# Designing a minibinder against a Lachnospiraceae RNA pseudouridylate synthase

The target was an RNA pseudouridylate synthase from Lachnospiraceae, or possibly one domain of it. The site consisted mostly of β-strands and adjoining loops, with aromatic and aliphatic side chains flanked by lysines.

Target sequence: MDIKIFFEDNDIIVALKPAGVPVQPDKTGDKDMLTTLCEMTNNNDIGLIHRLDRPVGGIMVFSKNKKTEAKLSKLMSENNINKTYMAVVYGKTPKDGTMTDFIVKNSRLNTSSIVDSNVKGSKKAVLHYETVAFKNDSELGDISLVKIKLETGRHHQIRVQFANAGFPLLGDQKYGIKTRTRKRFNVALFSCGLSFKLDNKREVMDFFYMPKDYPFDIFN

Starting 68-residue minibinder: MEISNEELYELIDFLDEILETSDLSERARQELRELYNKLNAILYRRMFKDFDEDFDEEKFGRDDDERF

The two are predicted to dock like this:
Amino acid sequence: MDIKIFFEDNDIIVALKPAGVPVQPDKTGDKDMLTTLCEMTNNNDIGLIHRLDRPVGGIMVFSKNKKTEAKLSKLMSENNINKTYMAVVYGKTPKDGTMTDFIVKNSRLNTSSIVDSNVKGSKKAVLHYETVAFKNDSELGDISLVKIKLETGRHHQIRVQFANAGFPLLGDQKYGIKTRTRKRFNVALFSCGLSFKLDNKREVMDFFYMPKDYPFDIFN
Amino acid sequence: MEISNEELYELIDFLDEILETSDLSERARQELRELYNKLNAILYRRMFKDFDEDFDEEKFGRDDDERF
Repeated sequence: MDIKIFFEDNDIIVALKPAGVPVQPDKTGDKDMLTTLCEMTNNNDIGLIHRLDRPVGGIMVFSKNKKTEAKLSKLMSENNINKTYMAVVYGKTPKDGTMTDFIVKNSRLNTSSIVDSNVKGSKKAVLHYETVAFKNDSELGDISLVKIKLETGRHHQIRVQFANAGFPLLGDQKYGIKTRTRKRFNVALFSCGLSFKLDNKREVMDFFYMPKDYPFDIFN
Repeated sequence: MEISNEELYELIDFLDEILETSDLSERARQELRELYNKLNAILYRRMFKDFDEDFDEEKFGRDDDERF
């Protein structure tokens, strides 16, 4: 598996996770991002700092040593890593908005649900979005391209919050619209921007990558 | 005269191929990655600039029946 590398030094590696690839080993035995990076770098100390769902592609940062792993994990917990996502959703979304919900995870089904704030085990989920574009597509109907920033990182957060709001993501088999088409594609969700500052580096680290695959290319 | 989005996609794809397949010195690889990252950043920022052209509040503001 060939991995696009945006940046690599002694402390970090910033790379593109392909859609459909798990971030770490799972029960399927499929080749995962973490194992691949360990092999490419001859380094068994590659650290996983944050996750993307299997069908979600995009930019990720990994640590190459335990000291840097601790630093990046602290930045993540302090919400000091700026992550930007792009999604294609059904419908005509508002110009911008904030979604505040409470989510519970069902580990047996590997799903998440929106629940009332008083439900045991629920966790607050907050995201902000801006509509970047709208099109009435001849095949798909009304679709919107949205830019999303997360305040929280709950399991399937973007997918479940947008579906609950009436704007399900294209290609989402768990929370989306069931279609009769034979055309299959991964959920239209992509990690397109990543920004952070490590105290041992002189400059802010910024990485951007626009998704190229269908259905994102409709908006070109 | 600005580089078109199509030209920008072509340049990014060309750099992808070079970075993936070529036998590069460490310095050359670093320099090409920096250029690659800059081109990706330009394309990213253009997505927002192009979509903002559809919002002209002076053209539509008085015809809106919003109550706030």

All structures and shifts in binding described here came from computation, not experiment. Each mutant was built from and compared with the reference, the best design up to that point.

At the start, the binder's first helix faced target Lys4, Lys212 and Asn220. Its second helix ran from target Ile5 and Phe6, across the stretch from Phe207 to Met210, to Val132 and Lys147.

## 1. L43F, F48E and F51M

The mutant combining L43F, F48E and F51M underperformed badly in silico and yielded no reliable bound structure. In the reference, binder Leu43 rested on target Met210 and binder Phe48 on target Val132 and Lys147, while the loop residue Phe51 only grazed Val132. Replacing the Phe48 ring with a charge may have been costly, but the three changes could not be separated.

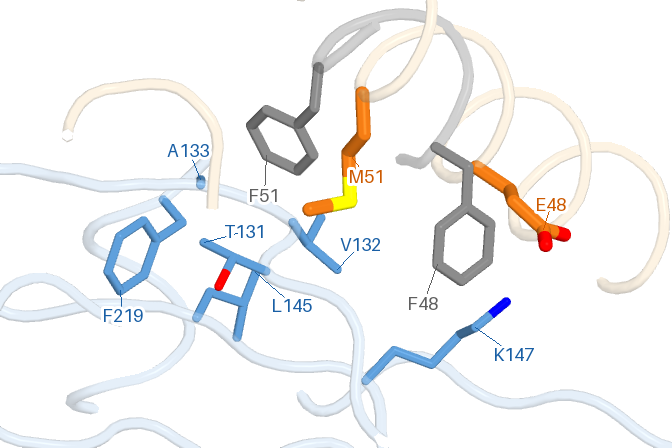
F51M and F48E overlaid on the reference pose near target Val132, Leu145 and Lys147, with old side chains gray, new ones orange and target residues blue. In every panel, a dashed line is a polar contact in that particular model; a bond that most other predictions lack is treated as absent in the text.

## 2. Y9R

With Y9R, the modelled interaction got stronger, and this mutant became the reference. Tyr9, in the first helix, had lain against target Lys212 and Asn220 and hydrogen-bonded to the latter. Arginine kept both interactions with Asn220 but left Lys212 as the binder repositioned. Its long, flexible donor group may suit the target's last residue better, although the contacts alone did not explain the gain.

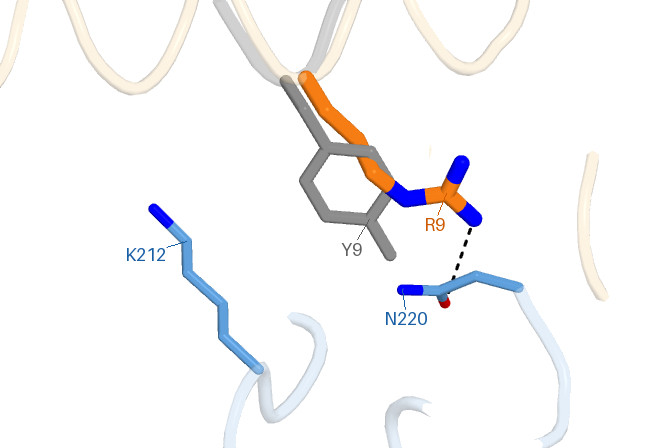
Y9R beside target Lys212 and Asn220.

## 3. N37Q

N37Q was predicted to be severely damaging. Asn37, in the second helix, had hydrogen-bonded to the backbone of target Phe6, and with glutamine the binder could not be placed confidently. A backbone partner has little freedom to move, so one extra methylene probably pushed the amide out of register.

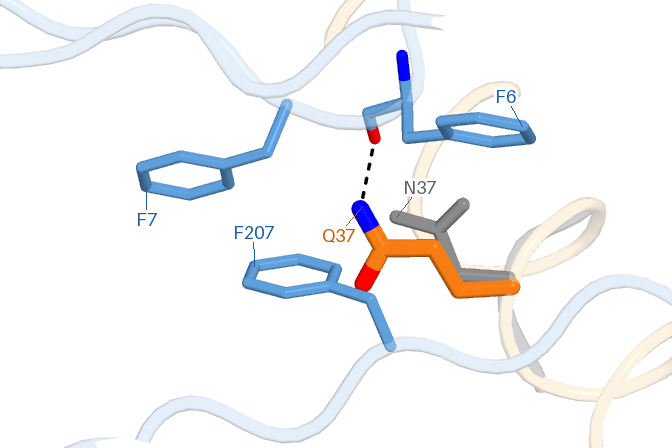
N37Q with target Phe6, Phe7 and Phe207.

## 4. F51Y

F51Y was predicted to be tolerated, without benefit, and the reference stood. Binder Phe51 had no consistent partner, whereas tyrosine hydrogen-bonded to target Lys149 in a shifted pose. Such a bond from a peripheral loop may barely repay the loss of hydration.

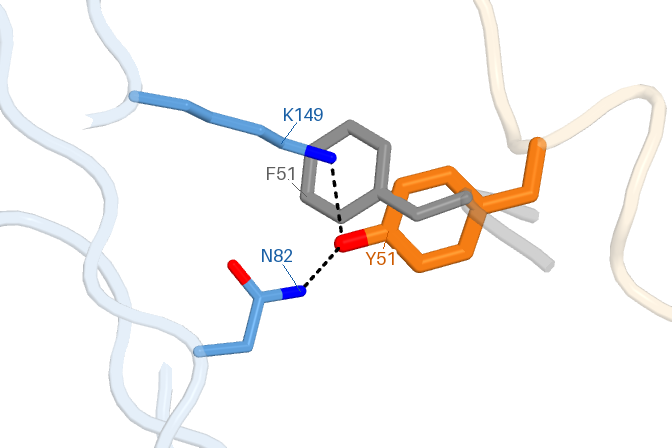
F51Y near target Asn82 and Lys149, with the old binder overlaid on the new pose.

## 5. D16E, D64F and E66R

Together, D16E, D64F and E66R came out ahead in the prediction, and all were carried forward. Asp16, in the first helix, had leaned on target Lys4 and formed a salt bridge with it. In the altered pose, the longer Glu16 still touched Lys4, but hydrogen-bonded to target Tyr209 and paired with target Lys212. Positions 64 and 66, in the third helix, made no lasting contact before or after. Glutamate's reach was a plausible cause, but no mutant isolated it, and the other changes also made the binder less negative.

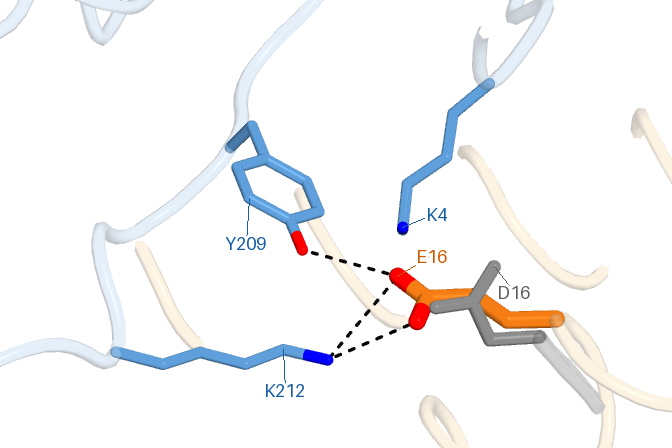
D16E among target Lys4, Tyr209 and Lys212.

## 6. E16Y

The modelled interaction got much weaker with E16Y, leaving no dependable pose. Tyrosine could not reproduce the salt bridge from binder Glu16 to target Lys212, and its ring may have crowded target Lys4 and Tyr209. Either lost charge or added bulk could have been responsible.

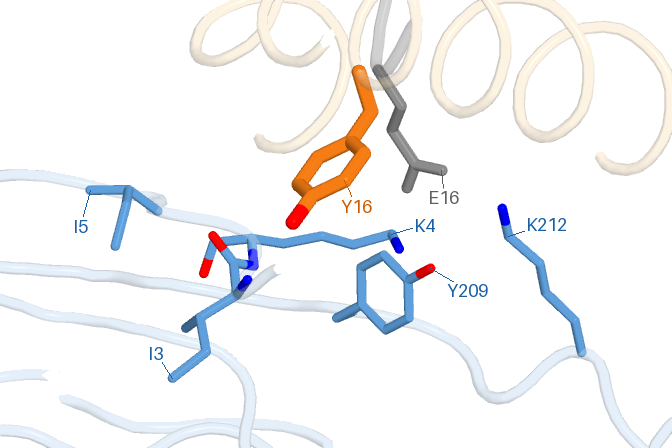
E16Y overlaid on the reference pose near target Lys4, Tyr209 and Lys212.

## 7. F68V

F68V came out level in the prediction and was not kept. The binder's last residue made no persistent contact as either phenylalanine or valine. Although the pose moved, the ring appeared to contribute little.

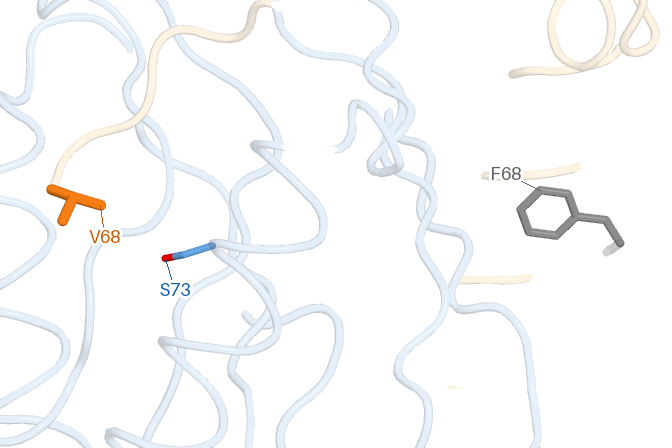
F68V near target Ser73, with the old binder overlaid on the new pose.

## 8. E16Q

E16Q came out far behind in the prediction, again without a trustworthy complex. Glutamine is close to glutamate in size and can still form hydrogen bonds, but it cannot make a salt bridge. Taken with E16Y, this suggested that binder position 16 needed a negative charge between target Lys4 and Lys212.

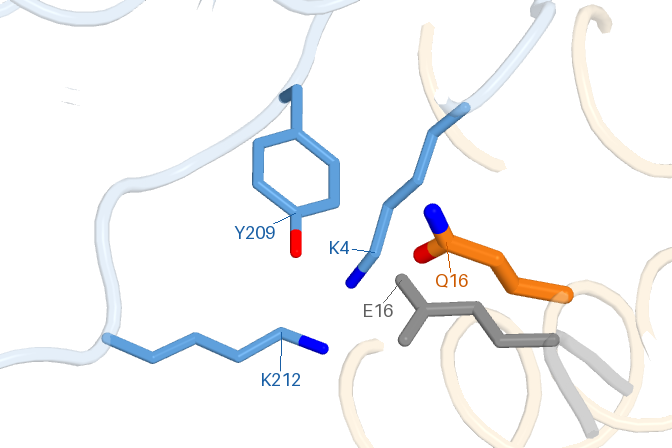
E16Q with target Lys4, Tyr209 and Lys212.

## 9. R9M, L43I and F68S

The combination of R9M, L43I and F68S underperformed in silico. Binder Met9 lost the packing and hydrogen bond that arginine had made with target Asn220, and merely brushed target Lys212. Ile43 still met target Met210, and position 68 remained unengaged. The pose shifted, bringing binder Phe51 against target Glu130. Losing Asn220 was a likely cost, though the β-branched isoleucine could also have suited the helix less well.

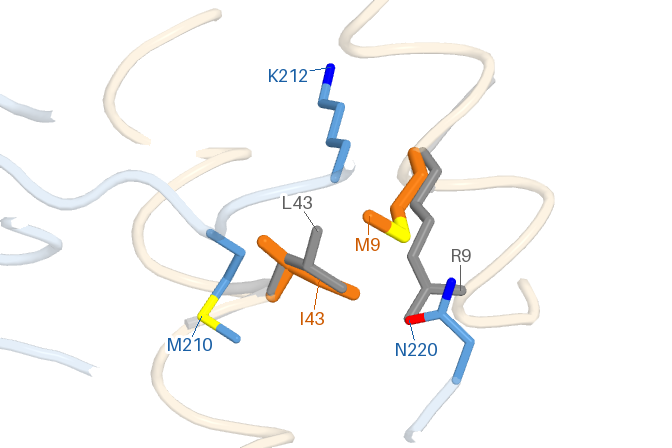
R9M and L43I with target Met210, Lys212 and Asn220.

## 10. R33K

R33K weakened the modelled interaction. Arg33, in the second helix, had lain against target Ile5. In a shifted pose, lysine hydrogen-bonded to the Ile5 backbone and touched target Phe6, while binder Glu20 no longer sat near the like-charged target Asp2. These seemingly helpful contacts did not explain the loss; arginine's broad, flat guanidinium group may simply have fitted better.

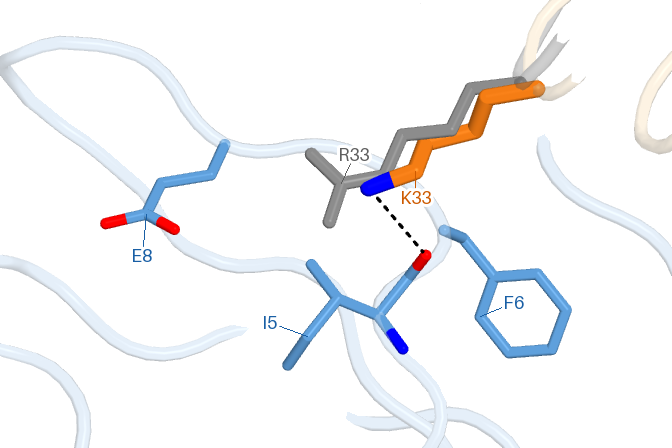
R33K beside target Ile5, Phe6 and Glu8.

## 11. L43F

On its own, L43F came out behind in the prediction. Phenylalanine met target Met210 as leucine had, but the binder moved, and its Asn37 gained packing against target Phe6. The larger, rigid ring perhaps disturbed the seating of the second helix. This loss was milder than that of the first mutant, which also contained L43F, albeit in a different background.

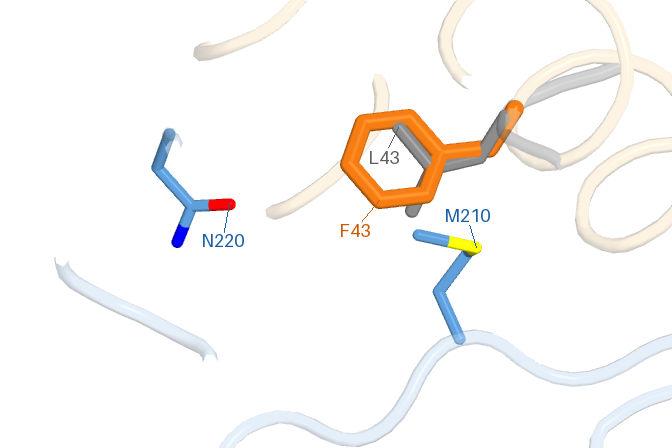
L43F near target Met210 and Asn220.

## 12. R33E

R33E was predicted to be highly damaging, and no convincing pose emerged. In place of the arginine lying on target Ile5, it put a shorter, negative side chain near target Glu8 and unable to donate a hydrogen bond to the backbone. Since lysine had cost less, both positive charge and arginine's shape seemed to matter.

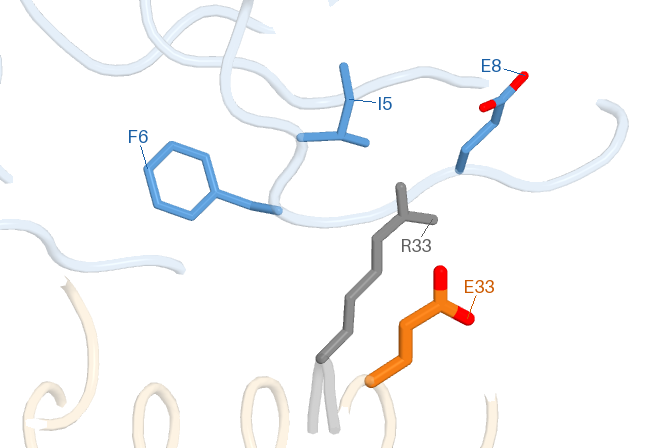
R33E overlaid on the reference pose near target Ile5, Phe6 and Glu8.

## 13. Y36W

The Y36W mutant outperformed the reference in silico and replaced it. Tyr36, in the second helix, had rested on target Phe6. Tryptophan kept that contact and also reached target Lys4 and Tyr209. Nearby, binder Glu16 gained packing against Tyr209, and binder Arg33 against Phe6. The larger indole probably filled spare room and tightened the surrounding interface.

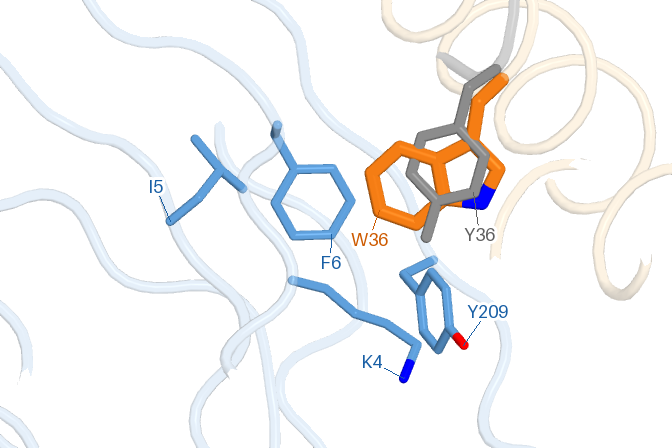
Y36W among target Lys4, Ile5, Phe6 and Tyr209.

## 14. D56L

D56L left the modelled interaction essentially unchanged and was not adopted. Neither aspartate nor leucine at this binder loop position engaged the target consistently, so the added hydrophobic surface apparently had nothing to cover.

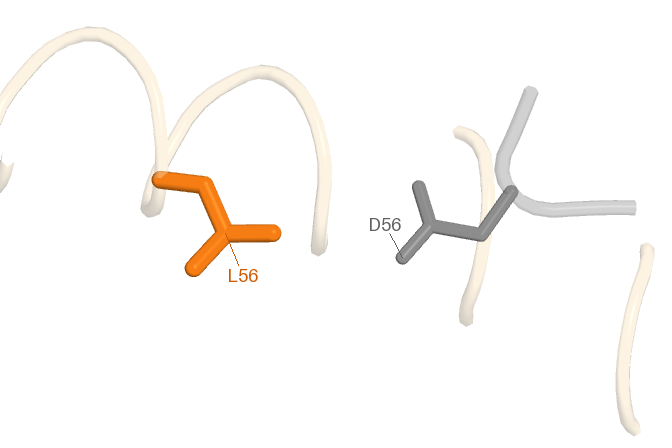
D56L with the old binder overlaid on the new pose and no target residue close enough to show.

## 15. R45F

R45F performed about as well as the reference in silico and was set aside. Arg45, in the second helix, had lacked a regular partner. Phenylalanine settled on target Phe208, and the shifted pose brought binder Phe51 against target Val132 and Ala133. Why this extra packing gave no predicted advantage was unclear.

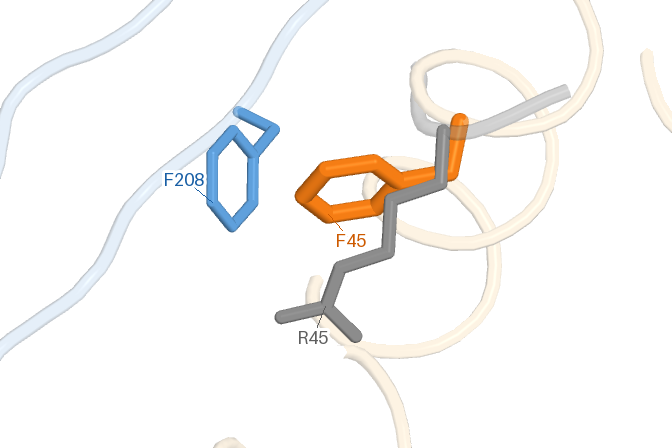
R45F beside target Phe208.

## What the predictions favored

The best design was the Y36W mutant, which also carried Y9R, D16E, D64F and E66R. It came out far ahead of the start in the prediction, with a confidently modelled interface.

Final sequence: MEISNEELRELIDFLEEILETSDLSERARQELRELWNKLNAILYRRMFKDFDEDFDEEKFGRDFDRRF

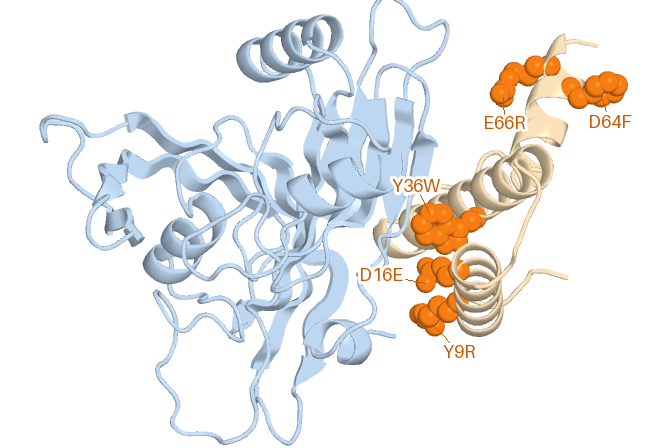
The final complex, with the target pale blue, the binder pale orange and side chains differing from the start shown as orange spheres.

On the binder's first helix, the predictions favored arginine at 9 by target Asn220 and an acid at 16, with glutamate reaching target Tyr209 and Lys212. Binder Asp13 and Glu20, never varied, paired with target Lys212 and Lys4, respectively.

On the second helix, they favored arginine at 33 and the short amide of asparagine at 37, both bonding to the target backbone at Ile5 and Phe6. Between them, tryptophan at 36 covered target Lys4, Phe6 and Tyr209. Further along, binder Leu43 and Met47 met target Met210, Tyr44 covered target Cys192, Phe208 and Met210, and Phe48 lay on target Met86, Val132 and Lys147. Of these, only Leu43 was changed alone.

The changes to avoid, by prediction, were neutralizing position 16, replacing Arg33 with lysine or especially glutamate, lengthening Asn37 and putting phenylalanine at 43. Single changes at 45, 51, 56 and 68 made little difference, even when they added contacts, so the predictions favored refining fit and charge where the two helices already met the target.